Student: The target is a DUF2267 domain-containing protein from Halomonas.

Target sequence: MSDTGLDVFHKTLQKTHIWLDELMQERPNCSKQEAWHTLCATLRTLRDKLPADLAAHFAAQLPLLLRGAFYEQYDPAQQPMPLRSQEEFLQQVQSTPGMIERVDADTVSAVLRVVSRQVDPGLTDKLRQALSEETRSLWAA

Starting minibinder: SSAIYKELQEVFVDAADDVESGVYSEEMIKKTRELIRNMKKNGVLLDESFIRVILRYYYVDNLGIDLKRVDEFTKLVLKIVKEVEEEDAAANN

Here is the predicted structure of the unmutated complex.
Amino acid sequence: MSDTGLDVFHKTLQKTHIWLDELMQERPNCSKQEAWHTLCATLRTLRDKLPADLAAHFAAQLPLLLRGAFYEQYDPAQQPMPLRSQEEFLQQVQSTPGMIERVDADTVSAVLRVVSRQVDPGLTDKLRQALSEETRSLWAA
Amino acid sequence: SSAIYKELQEVFVDAADDVESGVYSEEMIKKTRELIRNMKKNGVLLDESFIRVILRYYYVDNLGIDLKRVDEFTKLVLKIVKEVEEEDAAANN
Repeated sequence: MSDTGLDVFHKTLQKTHIWLDELMQERPNCSKQEAWHTLCATLRTLRDKLPADLAAHFAAQLPLLLRGAFYEQYDPAQQPMPLRSQEEFLQQVQSTPGMIERVDADTVSAVLRVVSRQVDPGLTDKLRQALSEETRSLWAA
Repeated sequence: SSAIYKELQEVFVDAADDVESGVYSEEMIKKTRELIRNMKKNGVLLDESFIRVILRYYYVDNLGIDLKRVDEFTKLVLKIVKEVEEEDAAANN
């Protein structure tokens, strides 16, 4: 095993924590644990809501560790989920295994803003357009 | 880059044979415990789902170690996390 493999692991740990820190900056009362849970649950809800090819493009721009988390418990038979309202999207976030905290819509929106800052703007535009009009309001342009 | 992430990586490299065999040396357990203390001190997340994700990424995805072995090691790591957390609570506030 070369040093390159070790560098990749170290970097993906750093990048993952940058995402968490940015979320906590936007949501100061959110613990790192709640930030991790909400981040994973929101990403997995996007995974299941998006068409499969778009979800794969999104995953390709995630830090490798988050990409692993993104695909945990993945069941493509459910995809794309018909989440038509903000309430349905938030309920799906809440129902994700491991989401023990009460889902906070402002924290979910903060996750989506972190995605917009970390992921290519052209891709985030496509992701937002794939959401229903009512759900898109969680992801302010 | 952060020294804690390099330490985590070095401990994971050193532990790989034990993880694959399922037989854990006292030296590896001791290094893992010290890493967890340092992770806690440095604000690295010790949540069960985060621990599971990083161990599976490193040992299953990168090294191809059997998932059953990696999940067994994950249980050990989580036990150590609980022990470290209990040590801090018992340290008399």

Tutor: All the complexes are computer models, so structures and binding outcomes alike are predicted rather than measured.

Student: In helix 3 of the binder, Tyr58 rests against the target's Phe9. What does Y58I do?

Tutor: Predicted affinity is about the same, so the starting design stays. Ile58 still meets Phe9, although the binder's Phe12 loses its contact there. An aromatic ring seems unnecessary at position 58.

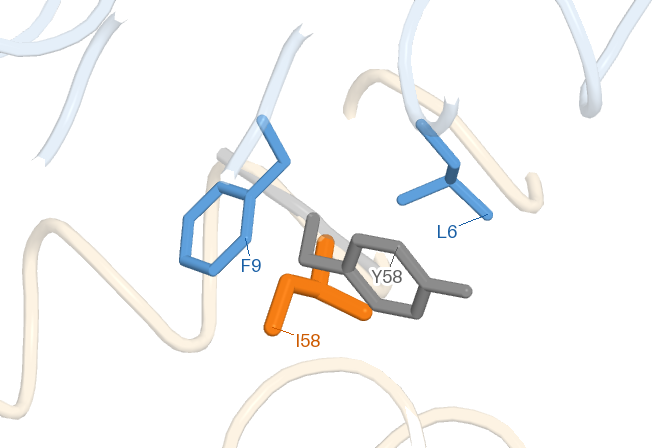
Y58I beside Leu6 and Phe9, with the old side chain gray, the new one orange and target residues blue. Dashes in these pictures mark polar contacts in a single prediction; the text goes by what most predictions agree on, which may be fewer bonds.

Student: Ser2, in helix 1, only grazes target His10 and Gln14. How does S2P fare?

Tutor: The calculation has no real preference, and serine stays. Pro2 brushes Gln14, while binder Gln9 loses a hydrogen bond to the backbone of target Leu6. Position 2 is probably too peripheral to matter much.

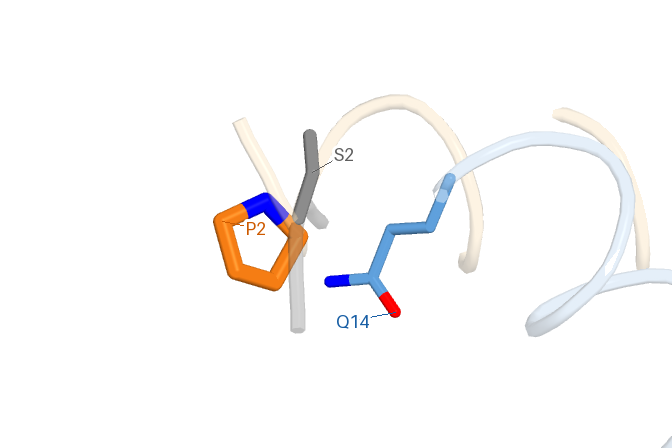
S2P near the target's Gln14.

Student: Ser49 in helix 3 hydrogen-bonds to target Trp36. What about S49N?

Tutor: Predicted affinity is lower. Asn49 bonds to both Trp36 and Glu72 of the target, so its contacts alone don't explain the drop. Perhaps this spot suits a smaller side chain.

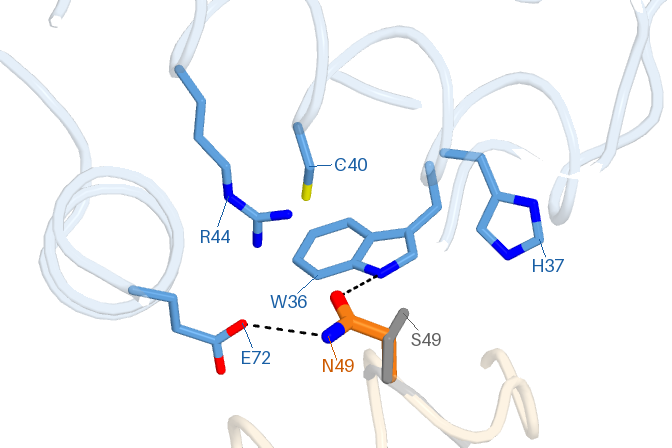
S49N with target Trp36, His37 and Glu72.

Student: Q9W/V53K changes two helices. Gln9 bonds to the target backbone at Leu6 and His10 and touches Leu6 and Phe9, while Val53 sits against target Trp36, Leu65 and Ala69.

Tutor: This mutant is strongly disfavored by the calculation, which finds no reliable bound arrangement. Tryptophan may sacrifice the backbone bonds, and lysine may bury a charge among nonpolar groups, but their effects can't be separated.

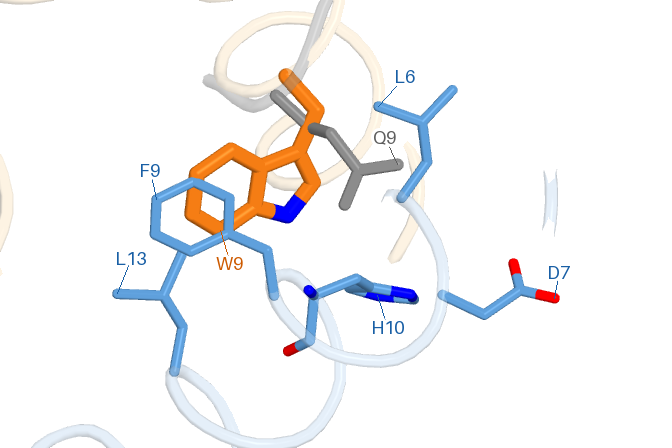
Q9W laid onto the earlier design's pose, near target Leu6, Phe9 and His10.

Student: And V53I, against those same Trp36, Leu65 and Ala69?

Tutor: Predicted affinity is higher, making this the best design so far. Ile53 keeps those neighbors and reaches target Glu72, its extra carbon plausibly filling spare room. Among other shifts, the backbone of binder Leu45 gains a hydrogen bond to target His17.

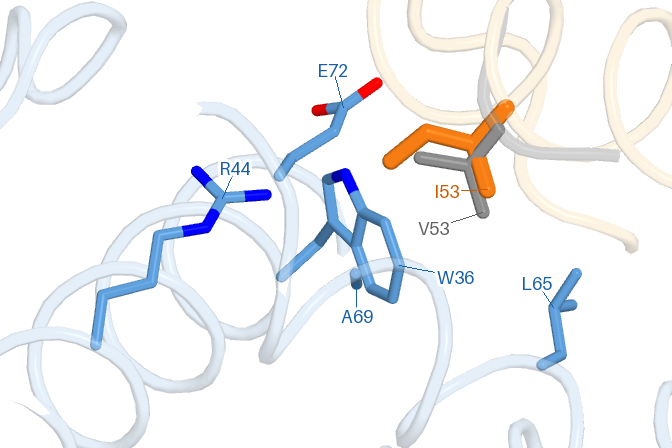
V53I among target Trp36, Leu65, Ala69 and Glu72.

Student: On that background comes I54A/Y58L. Ile54 touches target Phe9, Leu13 and Leu65, and Tyr58 now touches Leu6 and Phe9.

Tutor: The calculation favors the pair, and both are carried forward. Ala54 retains Phe9 and Leu65, Leu58 retains Phe9, and binder Asp47 gains a hydrogen bond to target Trp36. Less bulk may let helix 3 settle better, though neither mutation can take sole credit.

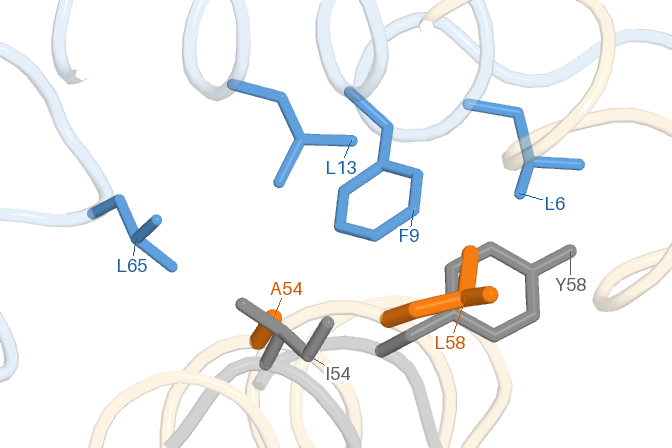
I54A/Y58L with target Leu6, Phe9, Leu13 and Leu65.

Student: What of L45V/D47P, in the binder's loop? Leu45 lies against target Lys32, Gln33 and Trp36, besides its backbone bond to His17. Asp47 hydrogen-bonds to target Gln33, Trp36 and His37.

Tutor: Predicted affinity is far lower. Val45 keeps only Lys32, and Pro47 touches Gln33 and Trp36 without bonding to them. Losing the hydrogen bonds at both positions is a likely cause.

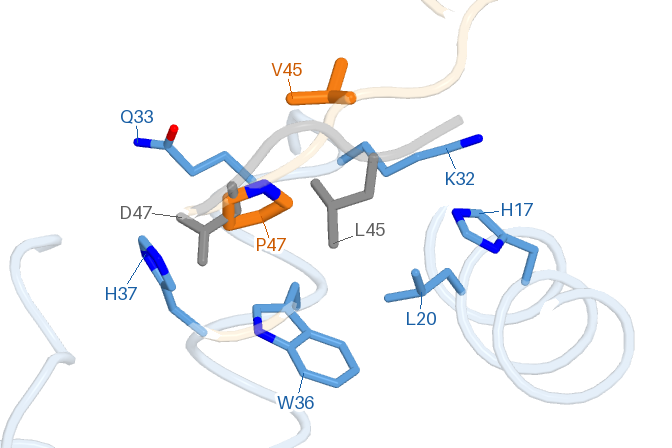
L45V/D47P with target His17, Lys32, Gln33, Trp36 and His37.

Student: Asn62 in helix 3 hardly reaches target Gly5. Does N62L matter?

Tutor: Predicted affinity is essentially unchanged, so it isn't adopted. Leu62 makes nonpolar contact with target Leu6 and Val8, which apparently adds little.

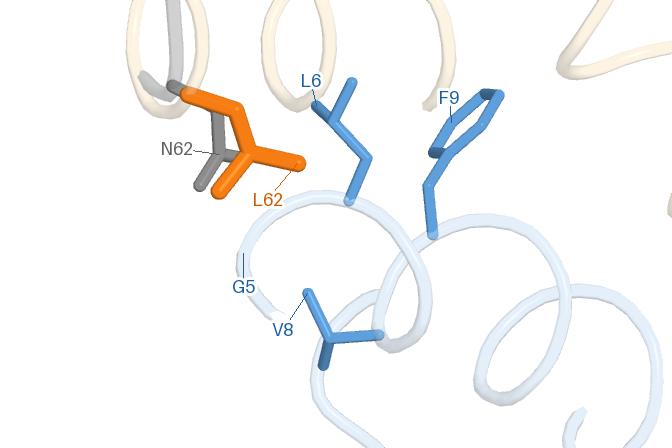
N62L near target Gly5, Leu6 and Val8.

Student: S49W/F50W replaces Ser49, the partner of target Trp36, and Phe50, which nestles among target Leu13, His17, Trp36 and Leu65. What happens?

Tutor: The calculation heavily disfavors it and cannot place the binder with confidence. Two tryptophans may overcrowd this part of helix 3, but there are no dependable contacts to confirm that.

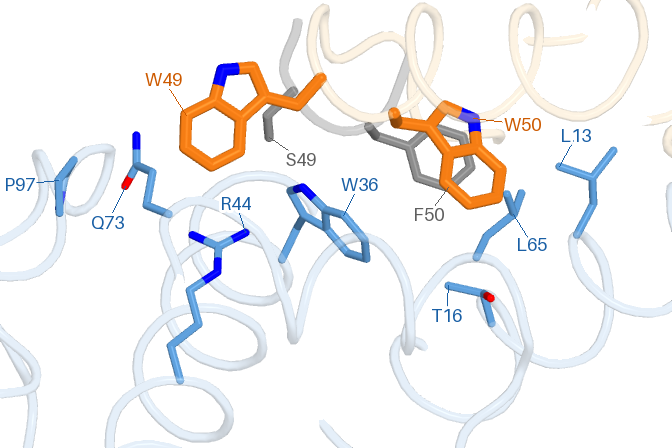
S49W/F50W with target Leu13, Trp36 and Leu65.

Student: How about S49D/L58F, where serine bonds to target Trp36 and leucine touches target Phe9?

Tutor: Predicted affinity is lower than for the best design so far. Asp49 only skims Trp36, while Phe58 contacts target Leu6 and Phe9. The missing hydrogen bond may be responsible, though added bulk at 58 could contribute.

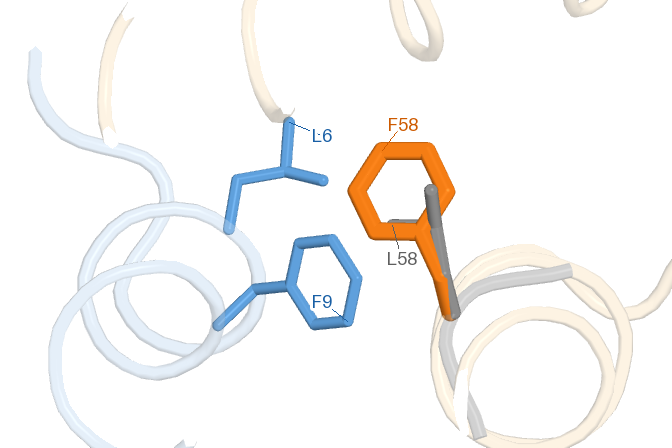
L58F beside target Leu6 and Phe9.

Student: Leu8 in helix 1 leans on target Phe9 and Leu13. What does L8F give?

Tutor: A tie in predicted affinity, so leucine stays. Phe8 meets the same residues, and the ring seems to offer nothing extra.

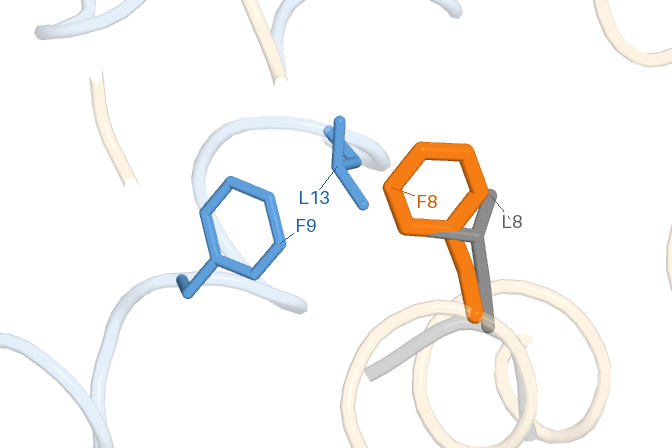
L8F against target Phe9 and Leu13.

Student: Take K6A/F50M. Lys6 in helix 1 touches target His10, and Phe50 still sits among target Leu13, His17, Trp36 and Leu65.

Tutor: That pair is disfavored by the calculation. Ala6 makes no lasting contact, and Met50 loses Leu13 while keeping the rest. Flexible methionine may fill the site less well than a ring, but losing His10 could also matter.

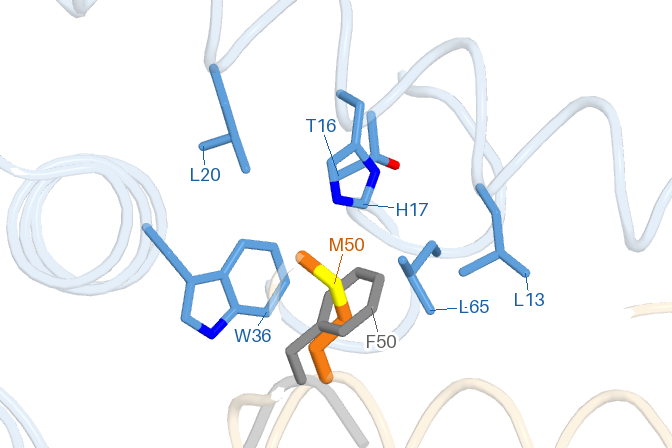
F50M among target Leu13, His17, Trp36 and Leu65.

Student: And L45M/I53F? Leu45 lies along target Lys32, Gln33 and Trp36, and Ile53 currently meets target Leu65, Ala69 and Glu72.

Tutor: Predicted affinity is much lower. Met45 preserves leucine's contacts and Phe53 adds target Gly68, but binder Arg52 loses its salt bridge to Glu72, and Asp47 its bond to Trp36. The ring may displace these polar pairs, although no mutant isolates it.

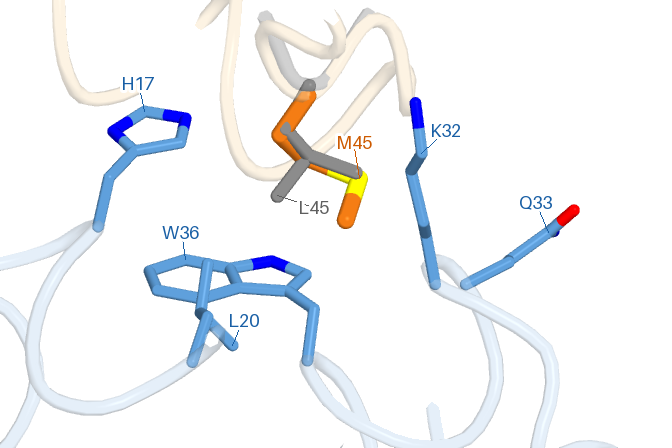
L45M with target His17, Lys32, Gln33 and Trp36.

Student: L45Y/R52N changes that same loop leucine and the helix 3 arginine that pairs with target Glu72. How does it compare?

Tutor: It is sharply disfavored by the calculation. Short, neutral Asn52 has no stable partner. Tyr45 shifts toward target Leu20 and Met24, and binder Gly43 and Asp47 lose their hydrogen bonds to target Lys32 and Gln33, respectively. Both the lost salt bridge and the disturbed loop could be costly.

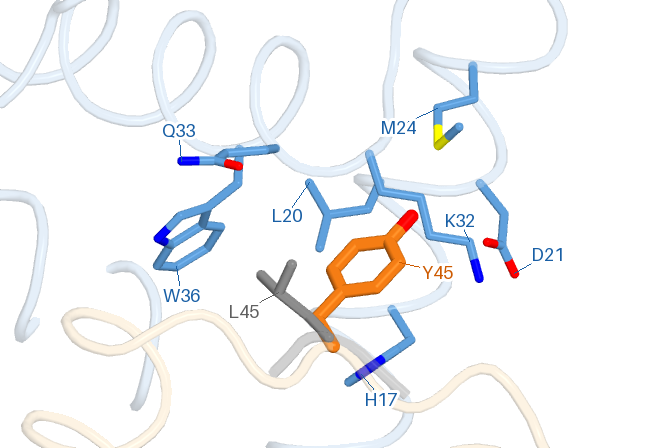
L45Y with target His17, Leu20, Met24 and Lys32.

Student: What if S49M puts a nonpolar side chain where serine bonds to target Trp36?

Tutor: The mutant has lower predicted affinity. Met49 rests against target Trp36 and Cys40, but the hydrogen bond is gone. Together with the other replacements, this suggests a need for both small size and hydrogen bonding.

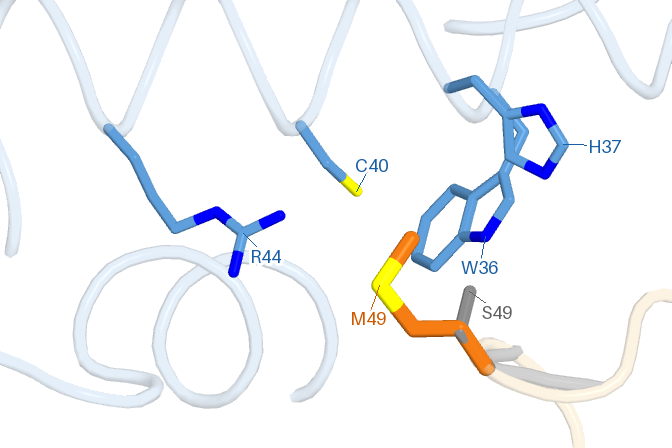
S49M near target Trp36 and Cys40.

Student: In L8A/Y57L, the old Leu8 touches target Phe9 and Leu13, and Tyr57 in helix 3 touches target Phe9 and Leu64. What is the result?

Tutor: Predicted affinity is higher, and this becomes the best design so far. Ala8 just brushes Leu13 and Leu57 keeps only Leu64, while binder Phe50 gains target Thr16 and Ile53 gains target Gly68. Trimming around Phe9 may seat helix 3 more snugly, but the credit belongs to the pair.

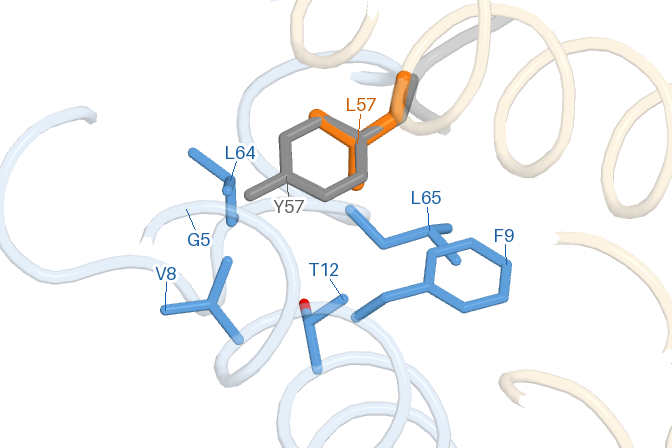
Y57L with target Phe9, Leu64 and Leu65.

Student: Here Ser2 lightly touches target Gln14. What does S2P do on this background?

Tutor: Predicted affinity stays level, and serine is retained. Pro2 makes the same glancing contact, again suggesting a peripheral position.

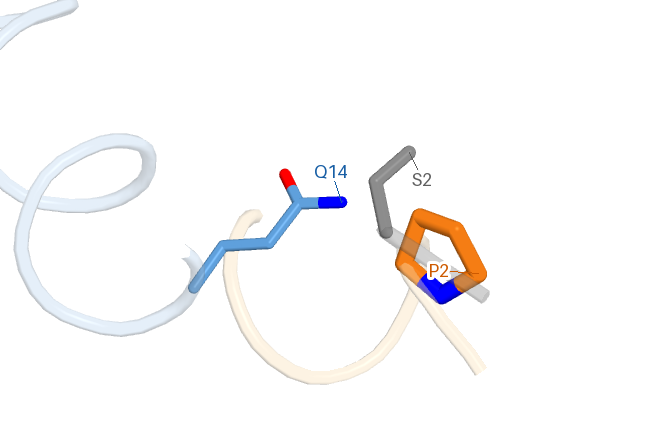
S2P beside target Gln14.

Student: Which design ranks highest overall?

Tutor: The one carrying L8A/V53I/I54A/Y57L/Y58L, whose predicted affinity is far higher than the start's and whose interface is modeled with confidence.

Its sequence: SSAIYKEAQEVFVDAADDVESGVYSEEMIKKTRELIRNMKKNGVLLDESFIRIALRLLYVDNLGIDLKRVDEFTKLVLKIVKEVEEEDAAANN

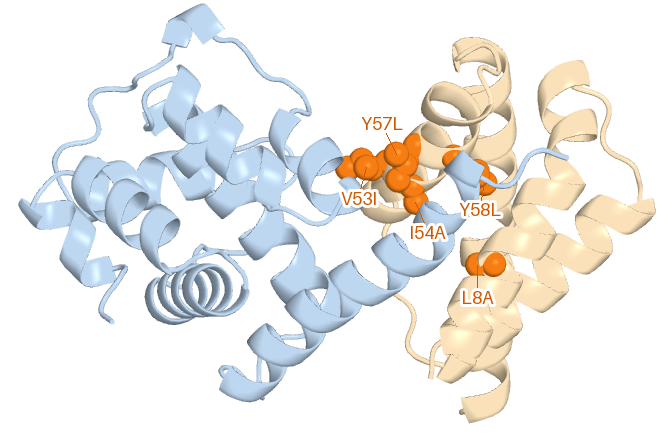
The final complex, with the target pale blue, the binder pale orange and side chains that differ from the start as orange spheres.

Student: So what does this target want from a binder?

Tutor: The predictions favor a nonpolar center on helix 3: phenylalanine at 50, among target Leu13, His17, Trp36 and Leu65, and isoleucine at 53, against Leu65 and Ala69. Around target Phe9 and Leu64, they favor modest bulk, with alanines at binder positions 8 and 54 and leucines at 57 and 58, although those gains come in pairs.

They also favor keeping the surrounding anchors. Leu45 covers target Lys32, Gln33 and Trp36 while its backbone bonds to His17. Asp47 bonds to target Gln33, Trp36 and His37, little Ser49 to Trp36, and Gln9 to the target backbone, while positive Arg52 pairs with target Glu72.

The calculation argues against enlarging Ser49 and, on the evidence of paired mutations, against replacing Phe50 or the other anchors, or putting lysine or phenylalanine at 53. Extra contact alone, as at position 62, does not ensure higher predicted affinity.